The target is an excisionase-family DNA-binding domain protein from Caldicellulosiruptor: MEKEVLNFEEAAEFLEISTKTLNQILKDEDMPARKIGREWRFSKHALLDWLGRGSSKDYFKNQTISRFEETRKGKTENLISHAKEILDTISREKSITIEDRKFDFPDNVEMEVKIKKRSDSIKFELEFEWQTDEKGEIESEE

The starting binder is a nanobody: QVQLVESGGGLVQAEGSLRLSCLVSGDFRSFLLIGWYRQAPGKQREFVARIDKFGALKYADSVRGRFTISKDNSKKTLYLQMGSLQPEDTAVYYCRLIKRDDYWGQGTQVTVSS

Co-folded model of the target and the binder:
């Protein structure tokens, strides 16, 4: 039972800042807000979008260290068959190879399935993600 | 209490490069926004670049493609890599950290000669 529309004090609490700081941000930044009479109104969804809440893959990273990709175009049934072969290989070998680089899958991963609708397109995404303690990619470790 | 100390400013010729640093003396991971502003003589302070709490980057249109903001959590340092510098980039550059409260550094002078 979450409130979607926030007043000034609720928005400051939501963002974990003081009301003085929120007032300064409203002057200095292009923060989504409406002033109705004497009272501010904020949308939680708009605030999170303004803060760059995109794919979870973007959290906690300033830069992509490396990118390894494969792109195919063609008939849907052939591409689905190719995707099945990739998943079968991962299941059998516990790894995937892209651009001649091998990446091992751990015993447990997080999987997301997403559908994104846009004005003239639909995107289906299947993502697997896991942490790597040994690579130093976790910036909270010192 | 949080302190911000900028460094790396100086005199550089047009088309040159500089890298600014901002050392943060406090918790560096828990913030809403961290970034750079600048103030040229006789002008109001203006936004340059920022990183938000989700790691998303934003740049002013005047610096997009020439400046790169980044940070190093282990060193508690915010960076601004400035390339293709022009005389209009001459300003005092300020580091800003927004946590519960709004913190500013003292600034570092960048002067670009033609």
């Amino acid at each position: 039972m979450e409130k979607e529309v926030l007043n000034f004090e609720e928005a400051a609490e939501f963002l974990e800042i003081s009301t003085k700081t929120l007032n300064q941000i409203l002057k200095d930044e292009d923060m989504p807000a409406r002033k109705i009479g004497r009272e501010w109104r904020f949308s939680k969804h708009a605030l999170l979008d303004w803060l760059g809440r995109g794919s979870s893959k973007d959290y906690f990273k300033n830069q992509t260290i490396s990118r390894f990709e494969e792109t195919r175009k063609g008939k849907t049934e052939n591409l689905i068959s190719h995707a099945k072969e990739i998943l079968d290989t991962i299941s059998r070998e516990k790894s995937i190879t892209i651009e001649d680089r091998k990446f091992d899958f751990p015993d447990n991963v997080e999987m997301e399935v997403k559908i994104k609708k846009r004005s003239d397109s639909i995107k289906f995404e299947l993502e697997f993600e896991w942490q790597t303690d040994e690579k130093g990619e976790i910036e909270s470790e010192e | 209490q949080v302190q911000l100390v900028e460094s790396g400013g100086g005199l550089v010729q047009a088309e040159g490069s500089l890298r600014l640093s901002c050392l943060v003396s406090g918790d560096f991971r828990s913030f809403l926004l961290i970034g750079w502003y600048r103030q040229a003589p006789g002008k109001q302070r203006e936004f340059v670049a920022r990183i938000d709490k989700f790691g998303a980057l934003k740049y002013a249109d005047s610096v997009r493609g020439r400046f790169t903001i980044s940070k190093d959590n282990s060193k508690k340092t915010l960076y601004l890599q400035m390339g293709s510098l022009q005389p209009e980039d001459t300003a005092v550059y300020y580091c800003r950290l927004i946590k519960r409260d709004d913190y500013w550094g003292q600034g570092t002078q960048v002067t670009v000669s033609s």

The site includes the target's helical L15, T21, Q24, I25, D28, L48, W50 and L51, with loop residues such as I17, S18, E29 and G52. At the start, the binder's CDR1 and CDR2 cover the hydrophobic residues around target L51, while CDR3 reaches target S18, I25 and D28. Numbering is sequential along each chain, not by an antibody scheme, and residues are the binder's unless marked as the target's. All structures and binding effects here are computed; none is measured in a laboratory. Each mutant is built on, and compared with, the best design so far, called the baseline.

Once D52→L is made in CDR2, the predicted interaction with the target is strengthened. The aspartate touches target L51 and hydrogen-bonds to the backbone of target G52. Leucine gives up that bond but packs against both W50 and L51 of the target, which probably suit a hydrocarbon better than a charge. As the binder shifts, R50 gains a salt bridge to target D30 and F54 a backbone hydrogen bond to target L51, though F54 leaves target L48 and A56 leaves target G52. This mutant becomes the baseline.

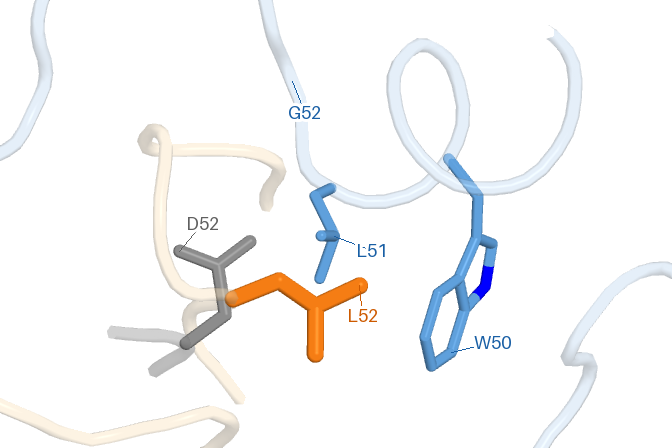
D52→L beside target W50, L51 and G52, with the old side chain gray, the new one orange and the target blue. Dashes in these pictures mark polar contacts in a single prediction; a bond that most other predictions lack is treated as absent in the text.

With I51→M/R100→I, the binder's modelled hold on the target loosens. Position 51 in CDR2 has no stable contact either way. In CDR3, isoleucine keeps the backbone hydrogen bonds of R100 to target S18 and T21 but loses its packing on target I17. That loss may matter, though the two mutations cannot be separated.

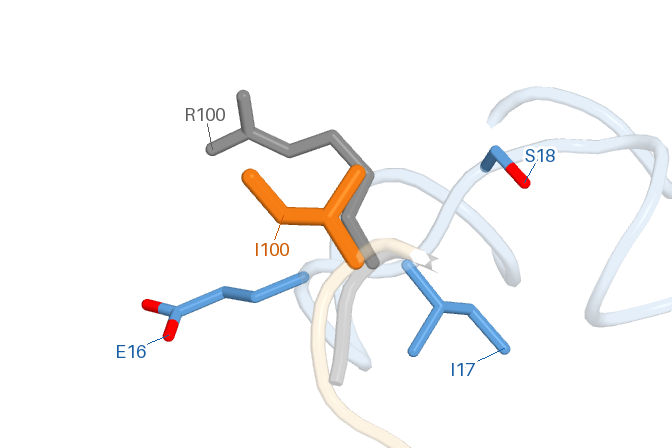
R100→I near target E16, I17 and S18.

Model output for D102→N: essentially unaltered binding. Acid and amide alike only graze target T21 and Q24, so removing this CDR3 charge seems to matter little here. The baseline stays.

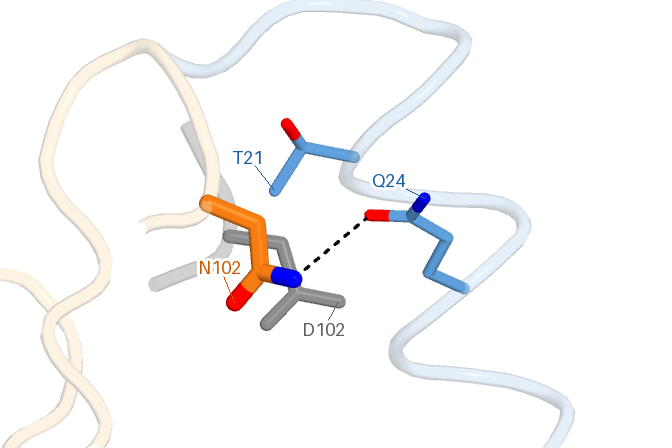
D102→N near target T21 and Q24.

The L57→R/R96→F mutant's predicted affinity is far lower than the baseline's. No reliable binding arrangement emerges. L57 in CDR2 has no lasting contact in the baseline, whereas R96 in CDR3 forms salt bridges with target D28 and E29. Phenylalanine cannot pair with those acids, a plausible cause, although the new arginine may contribute.

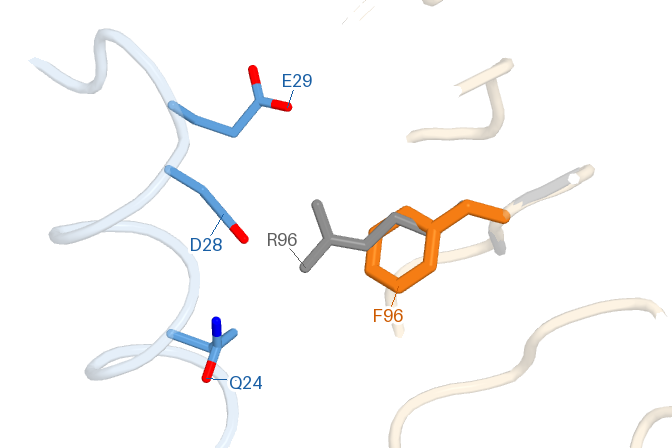
R96→F, overlaid on the baseline's pose, near target Q24, D28 and E29.

Once I51→L/F54→Y is made, the computed interaction is stronger. Position 51 still has no regular partner. Like phenylalanine, tyrosine lies against target L51, G52 and R53 and keeps the backbone hydrogen bond to target L51. The binder moves, but the contacts do not explain the gain or say which CDR2 mutation supplies it. Both enter the baseline.

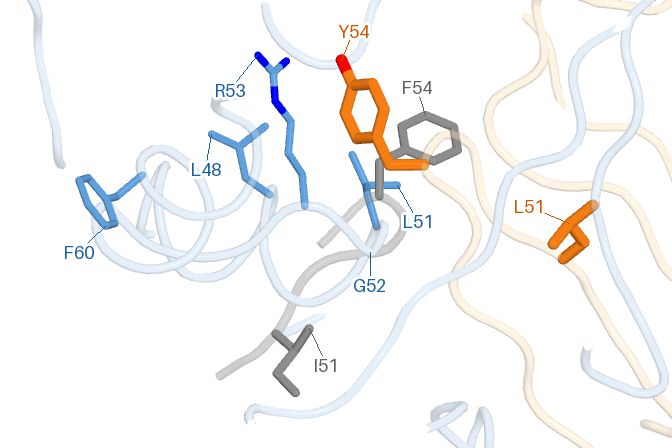
I51→L/F54→Y with target L48, L51, G52, R53 and F60.

With L32→F in CDR1, the predicted hold is about the same. Leucine packs against target L15, I17 and L51. The larger ring adds target I25, M31 and W50, and R100 now rests against target S18. Touching more residues need not improve a design, and the baseline keeps leucine.

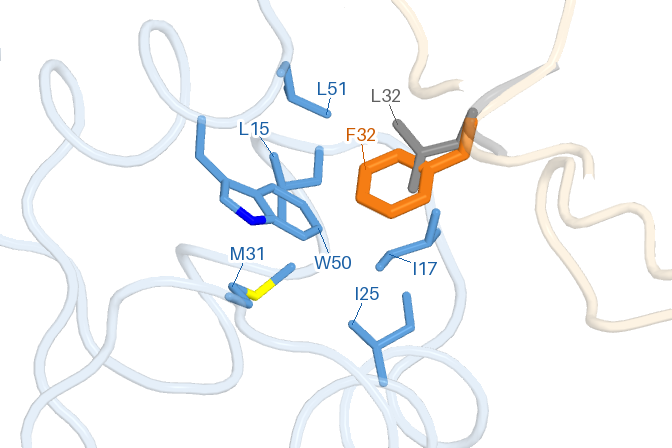
L32→F among target L15, I17, I25, M31, W50 and L51.

For L33→S/K58→L, the model predicts severely impaired binding. It cannot place the mutant with confidence. In the baseline, L33 in CDR1 leans on target E29 and K58 in CDR2 forms a salt bridge with target D30. Serine offers less packing surface and leucine no charge, so either could be responsible.

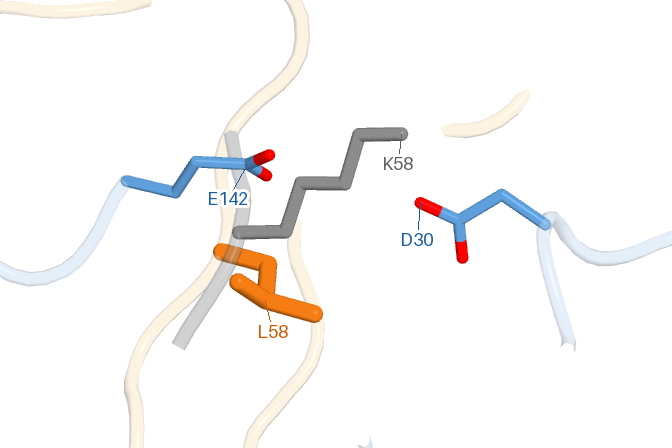
K58→L, overlaid on the baseline's pose, with target D30 and E142.

The computed affinity of R29→D/R100→N is lower than the baseline's. Position 29 in CDR1 makes no sustained contact with either charge. N100 still hydrogen-bonds to target S18 and T21 but leaves target I17, while Y54 gains a hydrogen bond to target R53. The lost packing may be the cost, or the added acid may suit this acidic site poorly.

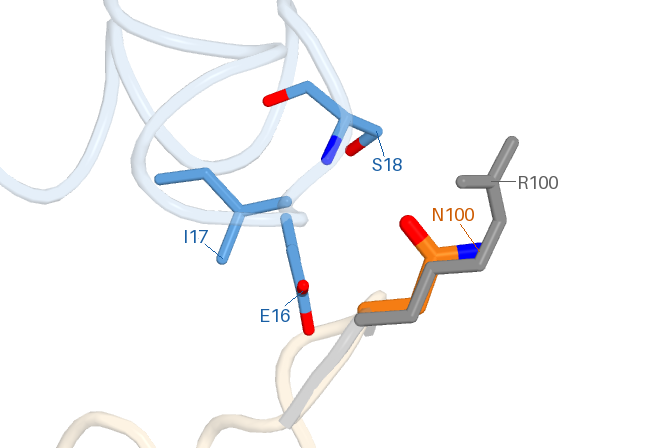
R100→N near target E16, I17 and S18.

Once L52→D/G55→D is made, the predicted interaction is badly undermined. Restoring aspartate at 52 loses target W50, and D55 lacks the backbone hydrogen bond that glycine makes to target L51. Y54 loses its own bond to that residue and its packing on target G52, and R50 parts from target D30, although R100 gains contact with target S18. Two acids beside a hydrophobic patch seem to unsettle CDR2 as a whole.

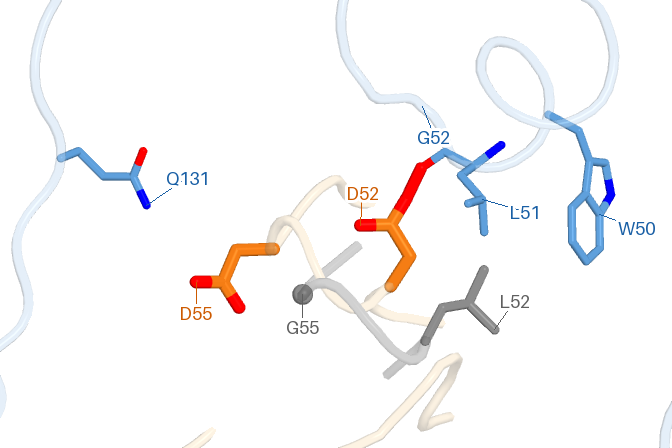
L52→D/G55→D with target W50, L51, G52 and Q131.

With L32→W/A56→H, the modelled hold loosens greatly. The mutant has no dependable pose. In the baseline, L32 fits against target L15, I17 and L51, while A56 in CDR2 touches target L51 and bonds to it backbone to backbone. Both replacements are bulkier, so crowding at either position is possible.

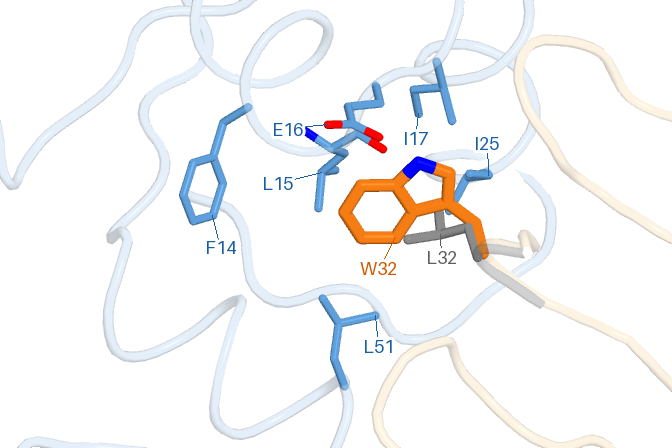
L32→W, overlaid on the baseline's pose, near target L15, I17, I25 and L51.

Model output for L57→K: impaired binding. Neither side chain keeps a contact with the target, yet the binder shifts and neighboring A56 loses both its hydrogen bond and its packing with target L51. K58 gains packing on target D30. A residue outside the interface can apparently matter by positioning its neighbors.

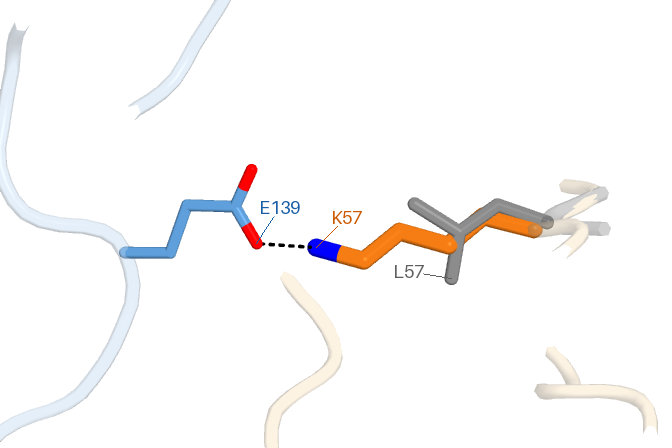
L57→K with target E139.

The L52→N mutant's predicted affinity is far below the baseline's. No convincing complex is found. Asparagine is close to leucine in size but polar, and presumably a poor partner for target W50 and L51. Together with the aspartate results, this suggests that position 52 needs hydrophobic character and that merely lacking a charge is not enough.

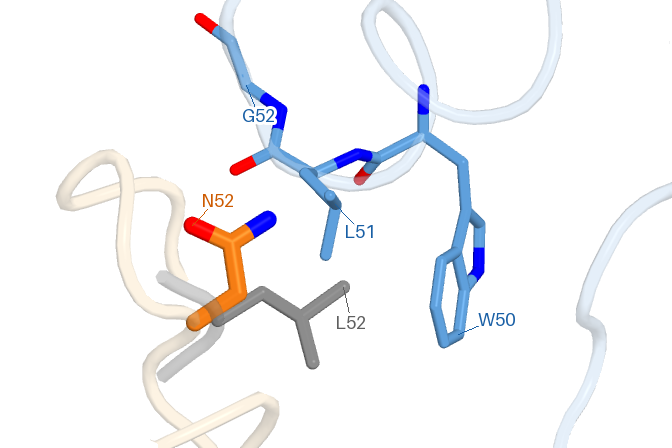
L52→N, overlaid on the baseline's pose, beside target W50, L51 and G52.

Once A56→I is made, the computed interaction weakens. Isoleucine packs against target G52 and Y59 instead of target L51, and both positions 55 and 56 lose their backbone hydrogen bonds to that leucine. The larger side chain probably keeps the two backbones from approaching closely.

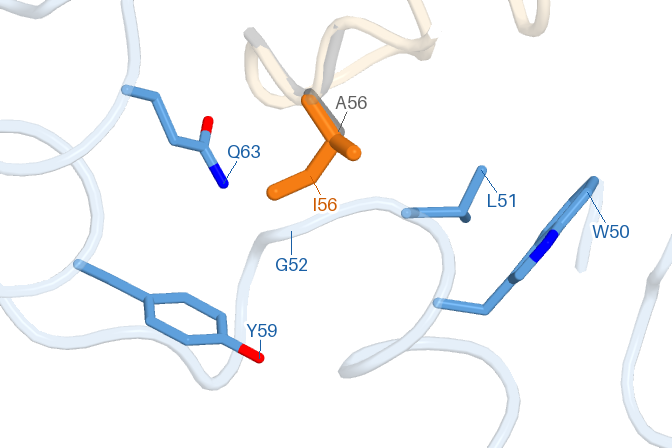
A56→I near target W50, L51, G52 and Y59.

With A56→Y/R100→S, the predicted hold loosens sharply. Tyrosine reaches target W50 and K57 but gives up alanine's packing and hydrogen bond with target L51. Serine keeps backbone bonds to target S18 and T21, while losing another to target S18 and the packing on target I17. Either mutation could hurt, and the result fits a need for a small residue at 56.

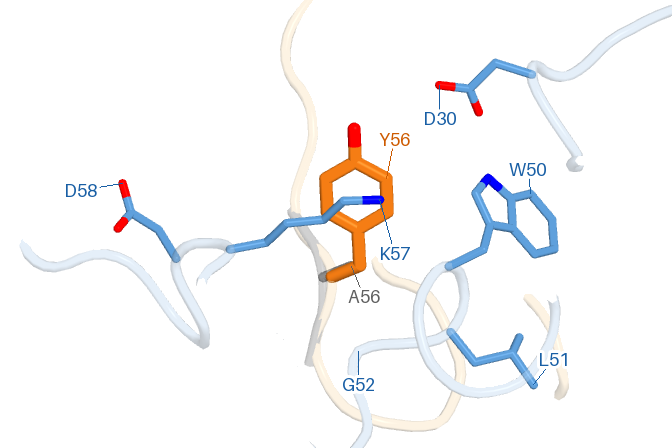
A56→Y near target W50, L51, G52 and K57.

For G55→K/R100→N, the model predicts greatly impaired binding. Lysine merely brushes target L51, without glycine's backbone hydrogen bond. N100 loses target I17 and one backbone bond to target S18, while K58 gains packing on target D30. Glycine can adopt backbone angles that other residues resist, which may explain why both aspartate and lysine lose the bond at 55, though neither is tested alone.

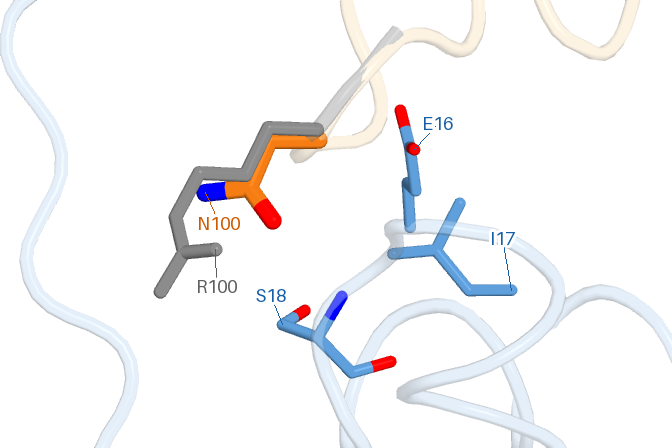
R100→N beside target E16, I17 and S18.

The K53→L/R100→K mutant's modelled affinity is lower than the baseline's. In CDR2, K53 only skims target E16 and L51, whereas leucine packs on the latter. K100 retains the charge and backbone bonds of arginine but not its contact with target I17. Charge alone may be insufficient at 100, though position 53 could also account for the decline.

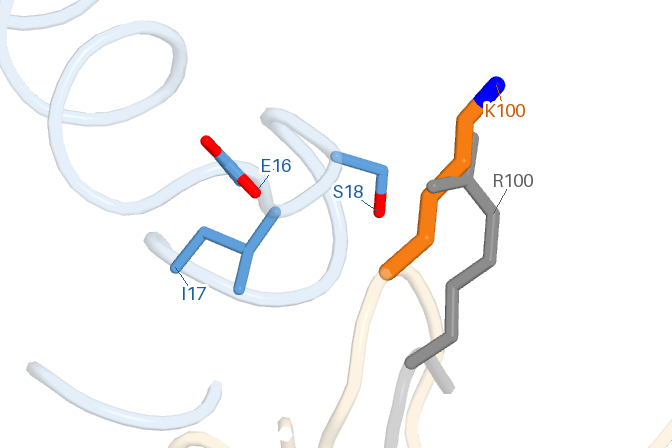
R100→K near target E16, I17 and S18.

Once R50→Y is made in CDR2, the predicted interaction is undermined. Salt bridges to target E29 and D30 give way to a hydrogen bond and packing with target E29 alone. Framework Y37 takes over from L33 in packing on that glutamate, and Y54 reaches target L48. These neutral contacts apparently cannot replace a positive charge facing two acids.

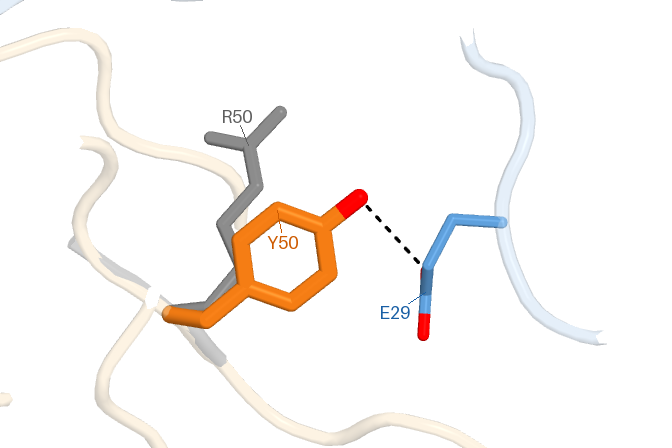
R50→Y beside target E29.

With R50→K/D102→N, the computed hold tightens. Lysine preserves the salt bridges to target E29 and D30, and N102 now hydrogen-bonds to and packs against target Q24. Y37 gains packing on target E29, Y54 on target L48 and R100 on target S18, while A56 loses its packing on target L51. D102→N alone made little difference on an earlier baseline, and R50→K is never tested alone, so the gain belongs to the pair. Both are kept.

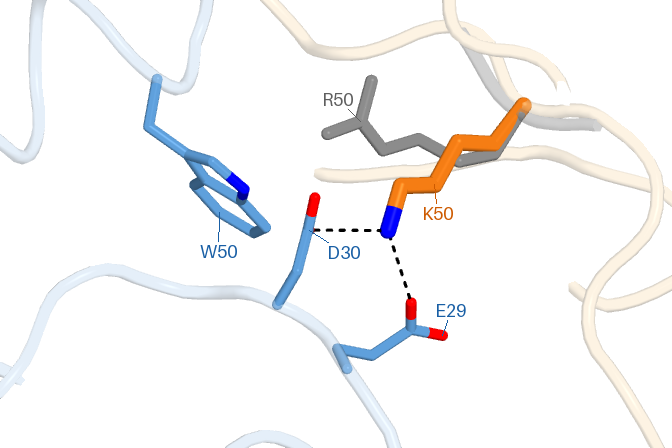
R50→K near target E29, D30 and W50.

This last mutant is the best design overall, carrying R50→K/I51→L/D52→L/F54→Y/D102→N. It is predicted to bind far better than the starting nanobody, with a confidently modelled interface.

Its sequence is: QVQLVESGGGLVQAEGSLRLSCLVSGDFRSFLLIGWYRQAPGKQREFVAKLLKYGALKYADSVRGRFTISKDNSKKTLYLQMGSLQPEDTAVYYCRLIKRDNYWGQGTQVTVSS

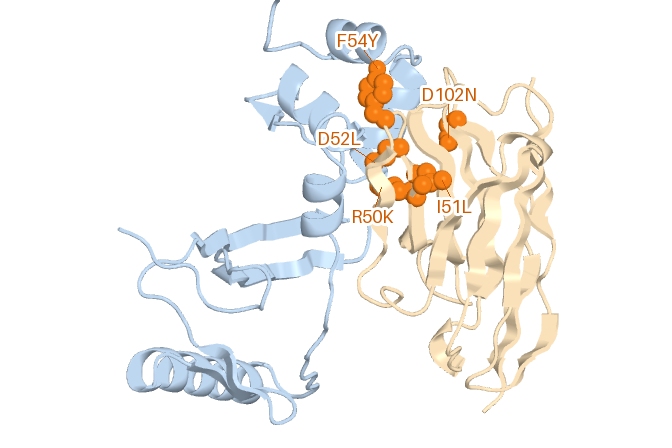
The final complex, with the target pale blue, the binder pale orange and side chains that differ from the start as orange spheres.

For this target, the predictions favor hydrophobic cover over its L15, I17, W50 and L51: leucine at binder position 52, and leucine or phenylalanine at 32. Y54 lies across target L48, L51, G52 and R53, and I98 covers target I25. Small residues at 55 and 56 appear to let CDR2 bond to the backbone of target L51, with L57 supporting that arrangement indirectly.

The target's acidic D28, E29 and D30 are best met, in these models, by positive side chains at binder positions 50, 58 and 96, with L33 and Y37 against target E29. In CDR3, the backbone at 100 bonds to target S18 and T21, D101 to target S18 and N102 to target Q24. Arginine is the safest choice at 100, although its replacements all come paired with other mutations. The predictions argue against polar residues at 52, larger ones at 55 or 56, positive ones at 57, and neutral ones in place of the charges facing the target's acids.